# Redesigning a nanobody against a RelE/ParE family toxin

The target is a type II toxin-antitoxin system RelE/ParE family toxin from Erysipelothrix aquatica.

Target sequence: MEIKYINEEEFYKEISKLNKKLFAKVIRTLETVEGDGLEYVDTKHVDGEIYEIRIRHANDAYRVLFKYDEKARDVIVVSHGFAKKTQRTPEKEKQKARRRFE

Starting nanobody, numbered sequentially along the chain: QVQLQESGGGLVQPGGSLRLSCAASGSISKILLMGWYRQTPGNQRELVATIVLSGPTVYADSLKGRFTISRENAENTVYLQMNSLKPEDTAIYYCKYRVKIRRYVTAAYWGQGTQVTVSS

The two are predicted to dock like this:
Amino acid sequence: MEIKYINEEEFYKEISKLNKKLFAKVIRTLETVEGDGLEYVDTKHVDGEIYEIRIRHANDAYRVLFKYDEKARDVIVVSHGFAKKTQRTPEKEKQKARRRFE
Amino acid sequence: QVQLQESGGGLVQPGGSLRLSCAASGSISKILLMGWYRQTPGNQRELVATIVLSGPTVYADSLKGRFTISRENAENTVYLQMNSLKPEDTAIYYCKYRVKIRRYVTAAYWGQGTQVTVSS
């Protein structure tokens, strides 16, 4: 599966602020998506075209928001990630993803 | 166009060392990620180590202290120093780059793979 990013450099800068083990888990999870697709990672539909990849290490939770590419079924487009503090995805993160996908 | 050239693989006895290298050439604006992965037949590809432009180096937990990833800034080259090699390290090793080609355009490139065999 191909992974495109709205802004890959920004994405790496943001996840580099995470603790090293969670950062490593985010990188490994995205590599699994690229190599083996979404079947082996924890995903959920969030709202409209927005999906999330759910990543955990110990007590830490991280979410990566993405959509499927409209023209290619084996391509996803990553908007951004955020540290999960509540069970539901905050509306501001959903709105951010919507704007970035426009 | 980006091309990756891998070298340094081969046959080595248990306890030995190898240094893999992977040089990238072509139209590259910026390198965002450089890494090494390995795969055995019938298994998923496993991350060995990565360098991300703005982040810490990432290693697979199973390799603690035996492998070191490094880069040469001026030459677009990533290395994997493998020490204290064990038979279970036998695999095809792949380098990978993620690169910025132009503003908002990035891509992944993979090497063809180099065989590392650890046996007596």
């Amino acid at each position: 599966m191909e992974i495109k990013y709205i802004n890959e450099e920004e994405f790496y800068k943001e996840i580099s602020k995470l603790n090293k083990k969670l950062f490593a888990k985010v990188i490994r999870t995205l590599e699994t998506v690229e190599g083996d697709g979404l079947e082996y990672v924890d995903t959920k539909h969030v709202d409209g075209e927005i999906y999330e990849i759910r990543i955990r290490h110990a007590n830490d939770a991280y979410r990566v928001l993405f959509k499927y590419d409209e023209k290619a079924r084996d391509v996803i487009v990553v908007s951004h990630g955020f540290a999960k503090k509540t069970q539901r995805t905050p509306e501001k993160e959903k709105q951010k993803a919507r704007r970035r996908f426009e | 166009q980006v091309q990756l050239q891998e070298s340094g693989g081969g046959l080595v006895q248990p306890g030995g060392s190898l240094r893999l290298s992977c040089a990238a050439s072509g139209s590259i604006s910026k390198i965002l990620l450089m890494g090494w992965y390995r795969q055995t037949p019938g298994n998923q590809r496993e991350l060995v180590a990565t360098i991300v432009l703005s982040g810490p180096t990432v290693y697979a937990d199973s390799l603690k202290g035996r492998f070191t990833i490094s880069r040469e800034n001026a030459e677009n080259t990533v290395y994997l120093q493998m020490n204290s090699l064990k038979p279970e390290d036998t695999a095809i090793y792949y380098c990978k780059y993620r690169v910025k080609i132009r503003r908002y355009v990035t891509a992944a490139y993979w090497g063809q793979g180099t065989q590392v065999t650890v046996s007596s």

All structures and outcomes here are computed rather than measured, with each effect judged by comparing predicted interfaces.

## Round 1: L33W

Against the target, the L33W variant is predicted to perform far worse than the starting design. The nanobody's Leu33, in CDR1, rests against target Tyr12. Tryptophan keeps that contact, adds a hydrogen bond to it and reaches target Glu31. Elsewhere, though, binder Ser54 leaves target Lys13, and binder Arg98 loses its hydrogen bond to the backbone of target Ile3. The broad, rigid ring may fit only at its neighbors' expense.

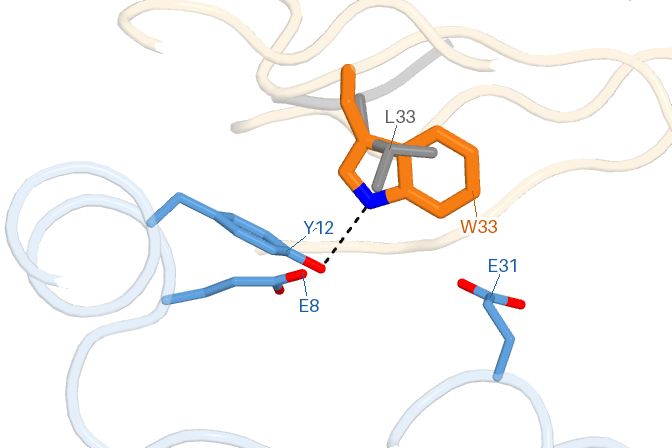
L33W beside target Glu8, Tyr12 and Glu31, with the old side chain in gray, the new one in orange and target residues in blue. In every panel, a dashed line is a polar contact in that particular model; the text follows the consensus of the predictions, so the two can differ.

## Round 2: L32V/K96F/Y104S

L32V/K96F/Y104S is likely to be highly detrimental to binding relative to the starting design. The variant cannot be placed reliably, so we have only the old contacts to read. Leu32 in CDR1 lies across Glu8, Glu9 and Tyr12 on a target helix. In CDR3, Lys96 forms salt bridges with target Glu31 and Glu34, while Tyr104 only grazes target Ile6. Shortening the leucine and removing the positive charge are both plausible costs.

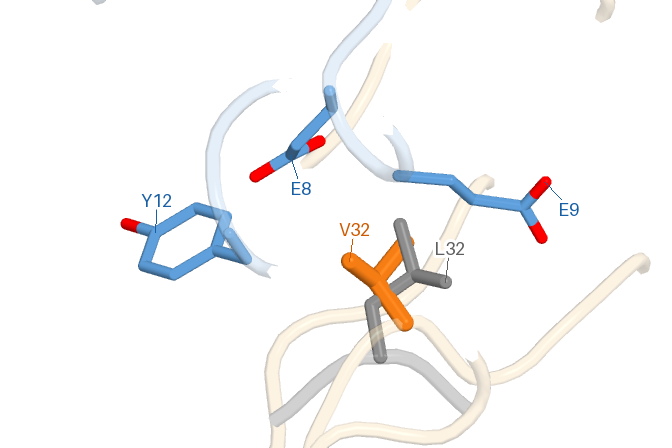
L32V with target Glu8, Glu9 and Tyr12.

## Round 3: L32R

Benchmarked against the starting design, the L32R variant ranks far lower for predicted binding. Arginine might seem a natural partner for target Glu8 and Glu9, yet this change alone leaves no trustworthy model of the complex. Leucine probably matters as a compact nonpolar surface against the stems of those glutamates and the ring of target Tyr12.

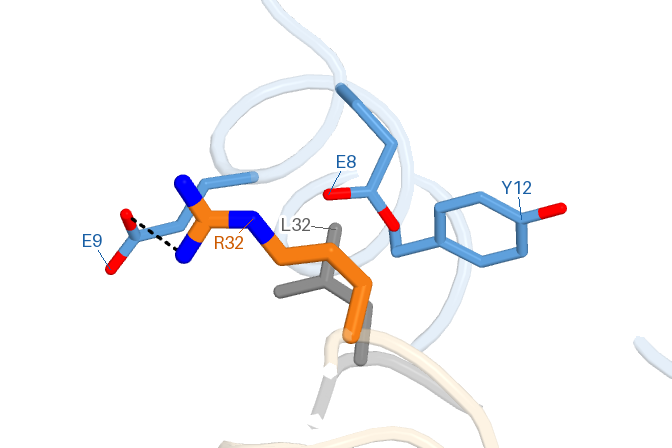
L32R with target Glu8, Glu9 and Tyr12.

## Round 4: L32G/L53Y/P56V

The L32G/L53Y/P56V variant is expected to perform much worse than the starting design. Again, no dependable binding mode emerges. Glycine removes the side chain at position 32, and the other changes disturb CDR2, where Leu53 meets target Glu9 and Pro56 sits against target Ser16, Lys20 and Phe23. I suspect the loss of Leu32, but the effects cannot be separated.

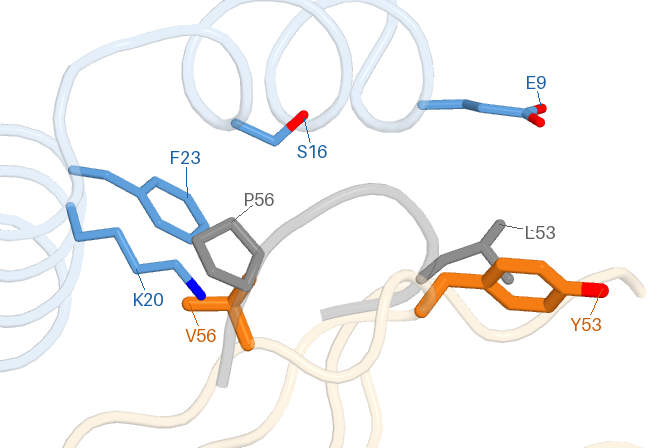
P56V and L53Y with target Glu9, Ser16, Lys20 and Phe23.

## Round 5: L32F/V52P/S54D

Relative to the starting design, L32F/V52P/S54D is likely to weaken binding greatly. Phenylalanine keeps the partners Leu32 had, so the visible losses are in CDR2. Val52 touches target Tyr12, Phe23 and Ile27, whereas proline retains only Phe23. Ser54 contacts target Lys13 and makes a backbone hydrogen bond with target Ser16, whereas aspartate merely brushes Ser16 and Phe23. The loop appears to lose its close fit to a largely hydrophobic patch.

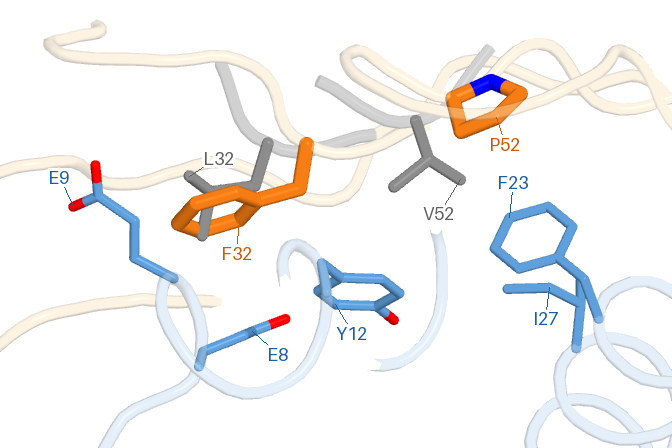
L32F and V52P with target Glu8, Glu9, Tyr12, Phe23 and Ile27.

## Round 6: P56R

Compared with the starting design, the P56R variant ranks higher for predicted binding. Arginine gives up proline's contact with target Lys20 but stays against Ser16 and Phe23, and it hydrogen-bonds to the target backbone at Ser16 and Leu18. Here a helix runs into a loop, which typically leaves carbonyls available to a donor that proline cannot supply. Binder Ser54 also gains a hydrogen bond to Ser16. These gains seem to outweigh some lost packing, including that of binder Val52 on target Tyr12. P56R is carried forward as the best design so far.

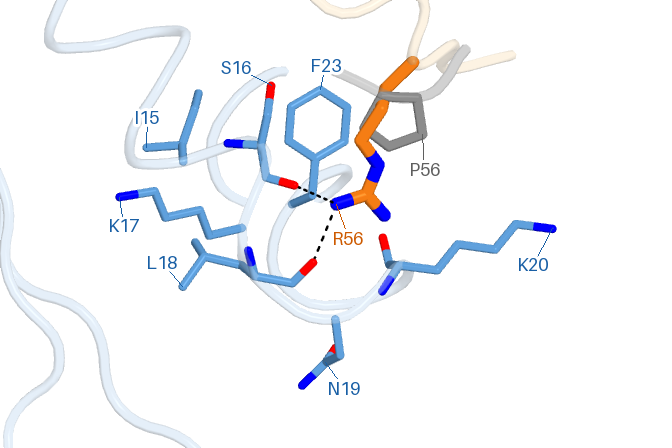
P56R beside target residues Ile15 through Lys20 and Phe23.

## Round 7: R56N/I101L

The R56N/I101L variant is predicted to perform on par with the best design so far. Asparagine still hydrogen-bonds to the backbone of target Ser16 and touches Phe23, though it no longer reaches Leu18. Position 101 in CDR3 has no lasting target contact with either side chain. This suggests that donating to the backbone matters more at position 56 than positive charge does. Arg56 and Ile101 stay.

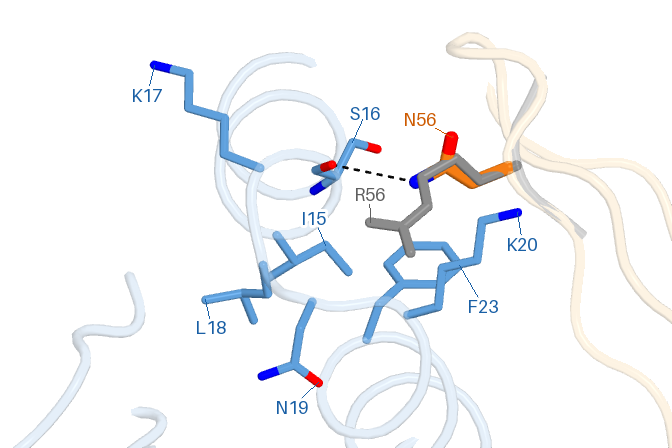
R56N beside target residues Ile15 through Lys20 and Phe23.

## Round 8: K30V/T50Y

K30V/T50Y is likely to be very harmful to binding relative to the best design so far. Lys30 in CDR1 forms a salt bridge with target Glu9, which valine hardly touches. In CDR2, Thr50 only skims target Ile27, while tyrosine presses against Ile27 and Glu31 and hydrogen-bonds to the latter. Meanwhile, framework Tyr37 loses its own packing on target Glu31. The lost charge pair, crowding around Glu31, or both could be responsible.

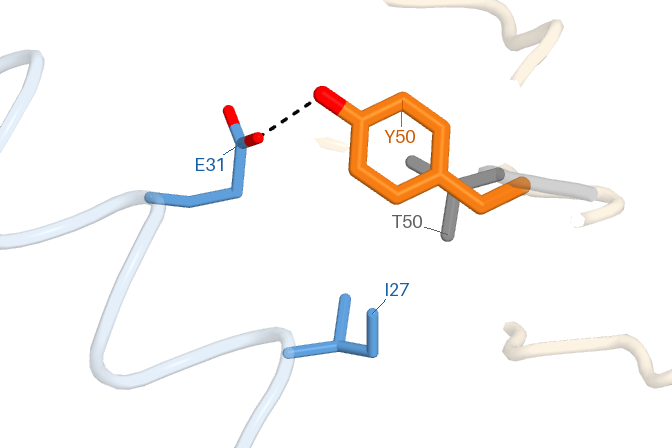
T50Y with target Ile27 and Glu31.

## Round 9: T57L/Y59N/Y104F

Set against the best design so far, the T57L/Y59N/Y104F variant ranks about equally for predicted binding. In CDR2, position 57 remains at the fringe of target Phe23, and position 59 keeps its hydrogen bond to target Arg28, a backbone interaction that survives the swap. Phe104 brushes target Ile6 and Asn7, little more than tyrosine did. These side chains appear peripheral, and none of the changes is kept.

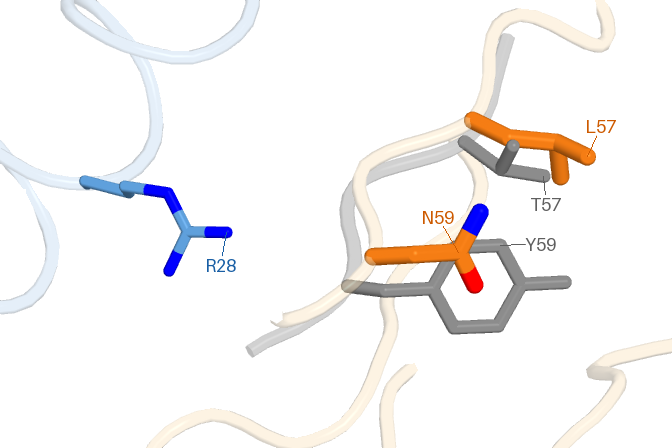
Y59N and T57L with target Arg28.

## Round 10: L33I/R98S

The L33I/R98S variant is expected to perform far worse than the best design so far. Isoleucine still meets target Tyr12, so the conspicuous difference is in CDR3. Arg98 bridges target Glu8 and Glu34 and hydrogen-bonds to the backbone of Ile3, while serine manages only a hydrogen bond to Glu8. Other contacts slip too, including binder Leu32 on Tyr12. A short, neutral side chain probably cannot span this acidic region, although L33I may contribute.

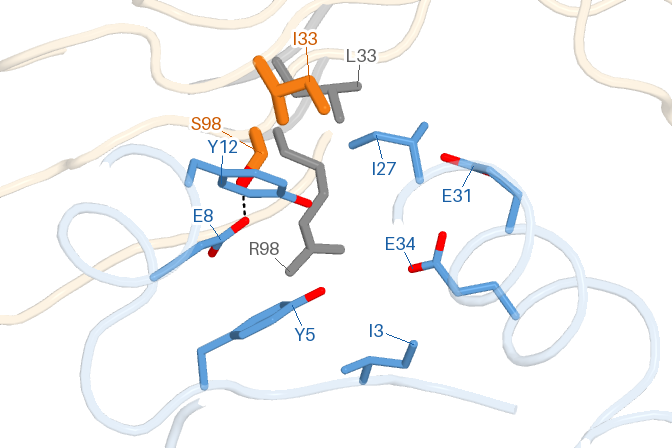
R98S and L33I with target Ile3, Tyr5, Glu8, Tyr12, Ile27, Glu31 and Glu34.

## Round 11: R56D/V58Q

Relative to the best design so far, R56D/V58Q is likely to impair binding severely. The modelled placement is too uncertain to give new contacts. Unlike arginine or asparagine, aspartate cannot donate a side-chain hydrogen bond to the target's carbonyls. Glutamine brings a polar group to where Val58, in CDR2, nestles among target Phe23, Ala24, Ile27 and Arg28. Either mismatch could be enough.

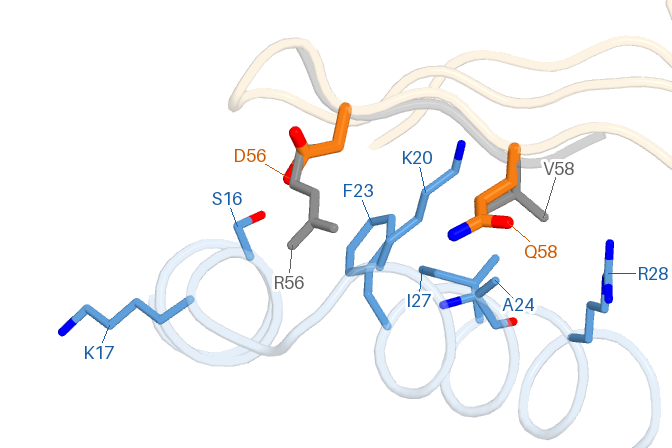
V58Q and R56D, with the variant laid onto the earlier design's pose, beside target Ser16, Lys17, Lys20, Phe23, Ala24, Ile27 and Arg28.

## Round 12: K30S/L33F

Benchmarked against the best design so far, the K30S/L33F variant ranks much lower for predicted binding. Serine loses the salt bridge from Lys30 to target Glu9. Phenylalanine maintains the contact with target Tyr12, and binder Val52 regains its own. The variant echoes both the lysine loss of round 8 and the aromatic substitution of round 1, so either change may be at fault.

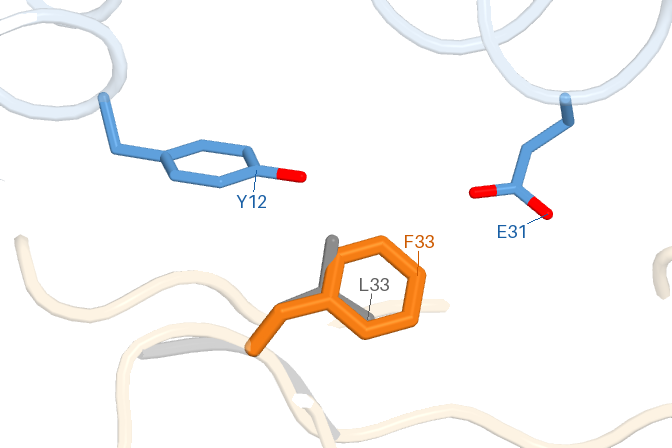
L33F with target Tyr12 and Glu31.

## Round 13: L53I/K100Q

The L53I/K100Q variant is predicted to perform better than the best design so far. Isoleucine keeps Leu53's contact with target Glu9 but not Lys13, and binder Val52 returns to target Tyr12. In CDR3, glutamine gives up Lys100's salt bridge with Glu9, and framework Gln44 also loses its hydrogen bond to target Asp36. CDR2 may sit more snugly, but the contacts do not really explain the gain. Both changes are carried forward.

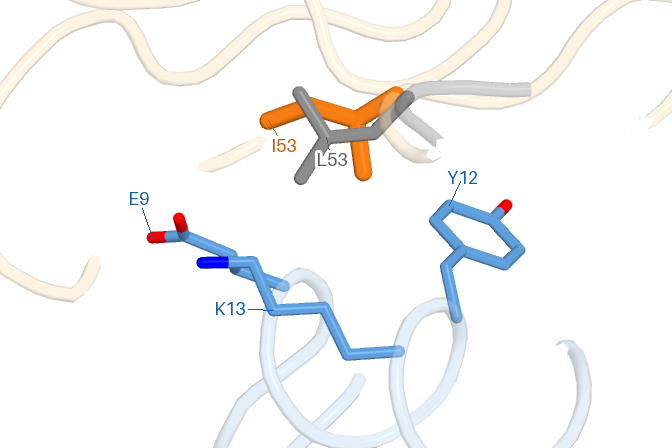
L53I with target Glu9, Tyr12 and Lys13.

## Round 14: I53S/R56N/I101L

I53S/R56N/I101L is likely to be detrimental to binding relative to the best design so far. Serine loses isoleucine's contact with target Glu9. Asn56 again bonds to the backbone of target Ser16 but not Leu18, and Leu101 stays clear of the target. Since R56N/I101L was about neutral in round 7, albeit in an earlier design, the cost probably comes from losing nonpolar bulk at position 53.

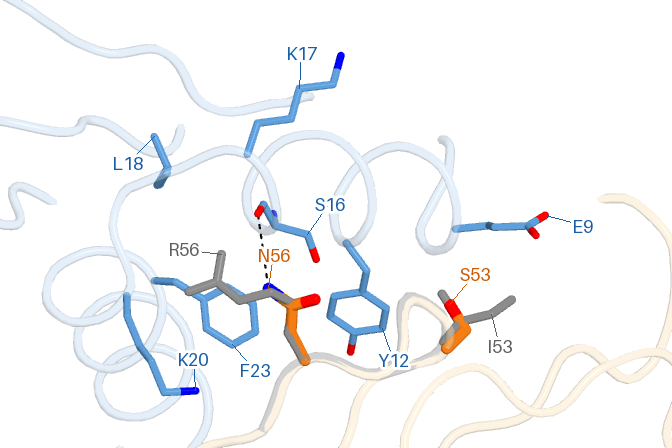
R56N and I53S with target Glu9, Tyr12, Ser16, Lys17, Leu18, Lys20 and Phe23.

## Round 15: V52L/T57P/R98Q

Compared with the best design so far, the V52L/T57P/R98Q variant ranks far lower for predicted binding. It has no convincing docked arrangement. Glutamine removes the charge that pairs Arg98 with target Glu8 and Glu34, as serine did in round 10. Leucine could also crowd Val52's place against target Tyr12 and Phe23, and proline could bend CDR2 even from a peripheral position.

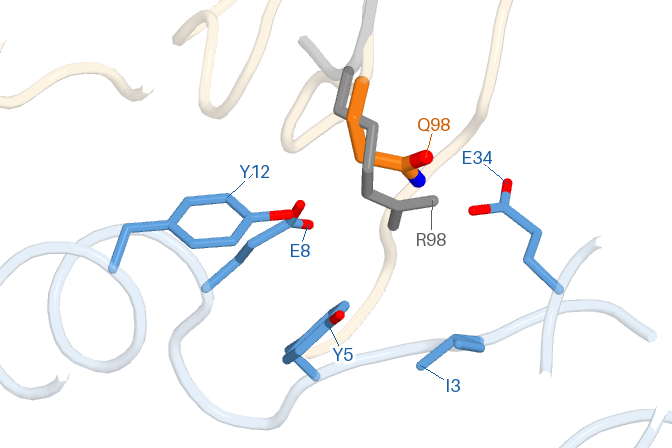
R98Q, with the variant laid onto the earlier design's pose, beside target Ile3, Tyr5, Glu8, Tyr12 and Glu34.

## Round 16: L32N/V52I/R56L

The L32N/V52I/R56L variant is expected to perform worse than the best design so far. Asn32 hydrogen-bonds to target Glu8 and still touches Tyr12, but leaves Glu9. Ile52 keeps target Phe23 and loses Tyr12. Leu56 lies against target Ser16 and Phe23 without arginine's hydrogen bonds to the backbone. Binder Arg98 picks up target Tyr5, but that apparently does not offset the scattered losses.

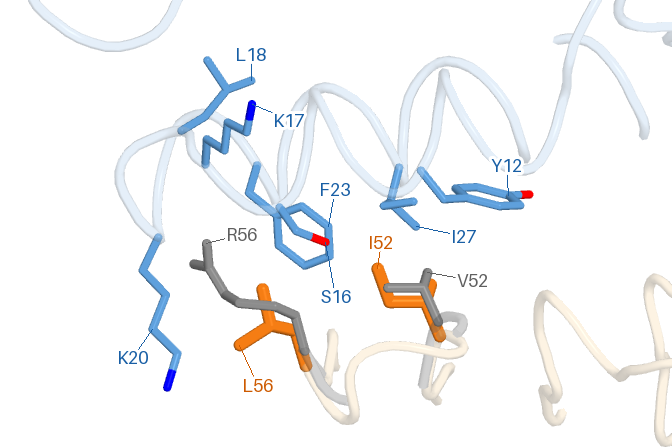
R56L and V52I with target Tyr12, Ser16, Lys17, Leu18, Lys20, Phe23 and Ile27.

## Round 17: L33R/S54T/Q100L

Relative to the best design so far, L33R/S54T/Q100L is likely to benefit binding. Arg33 keeps leucine's contact with target Tyr12, extends to Ile27 and forms a salt bridge with Glu31, which binder Lys96 gives up. Its slender, flexible stem and charged tip plausibly suit this site better than an aromatic ring. Thr54 retains serine's hydrogen bond to target Ser16 and adds packing on Lys13 and Ser16. Position 100 remains without a stable contact, and binder Arg98 loses its bond to the target Ile3 backbone. All three changes are kept, though none is tested alone.

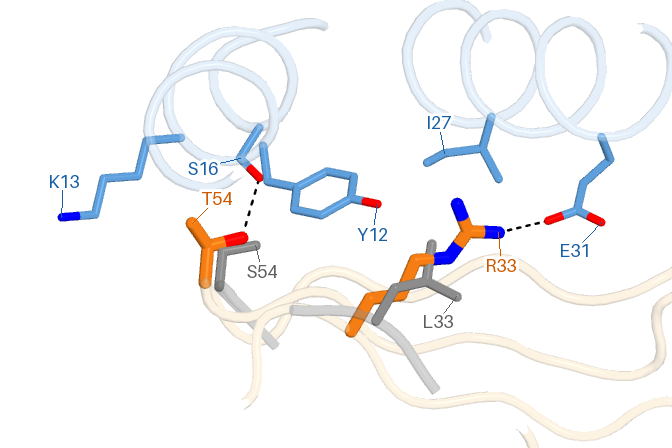
L33R and S54T with target Tyr12, Lys13, Ser16, Ile27 and Glu31.

## What the target wants from a binder

The round 17 design is the best overall, differing from the start by L33R/L53I/S54T/P56R/K100L. Its interface is confidently modelled, and its predicted binding is far better than the starting design's.

Final sequence: QVQLQESGGGLVQPGGSLRLSCAASGSISKILRMGWYRQTPGNQRELVATIVITGRTVYADSLKGRFTISRENAENTVYLQMNSLKPEDTAIYYCKYRVLIRRYVTAAYWGQGTQVTVSS

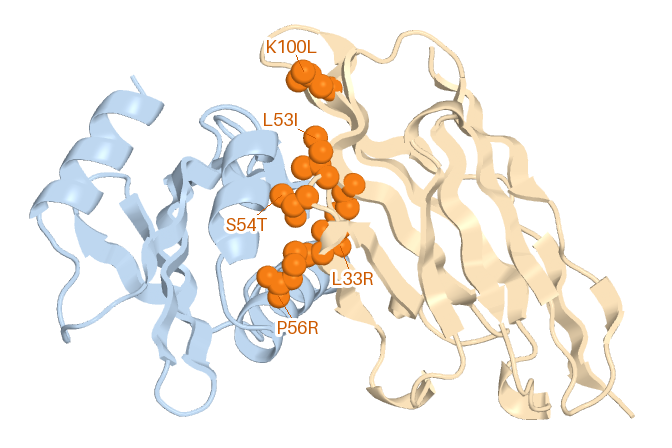
The whole final complex, with the target in pale blue, the binder in pale orange and side chains that differ from the start as orange spheres.

The predictions favor positive side chains that reach the target's glutamates: Lys30 for Glu9, Arg33 for Glu31, Lys96 for Glu34 and Arg98 for Glu8. This evidence comes from combined changes, and not every charge is needed, since Lys100 is dispensable. Binder Tyr37, Gln44 and Asp61 add untested framework contacts with target Glu31, Asp36 and Arg28, respectively.

They also favor compact aliphatic side chains along the target's helices: Leu32 against Tyr12 and the nearby glutamates, Val52 against Tyr12 and Phe23, isoleucine or leucine at 53 against Glu9, and Val58 by Phe23 and Ile27. Near target Ser16, they prefer a small hydroxyl side chain at binder position 54 and a hydrogen-bond donor at 56, with arginine the best supported. Binder positions 57, 59, 101 and 104 tolerate some change.

The clearest things the predictions advise against are arginine at 32 and tryptophan at 33. Less directly, they disfavor shrinking 32 or 53, placing aspartate at 54 or 56, and removing the charge at 30 or 98. New contacts alone do not ensure better predicted binding, especially when they come at the expense of existing ones.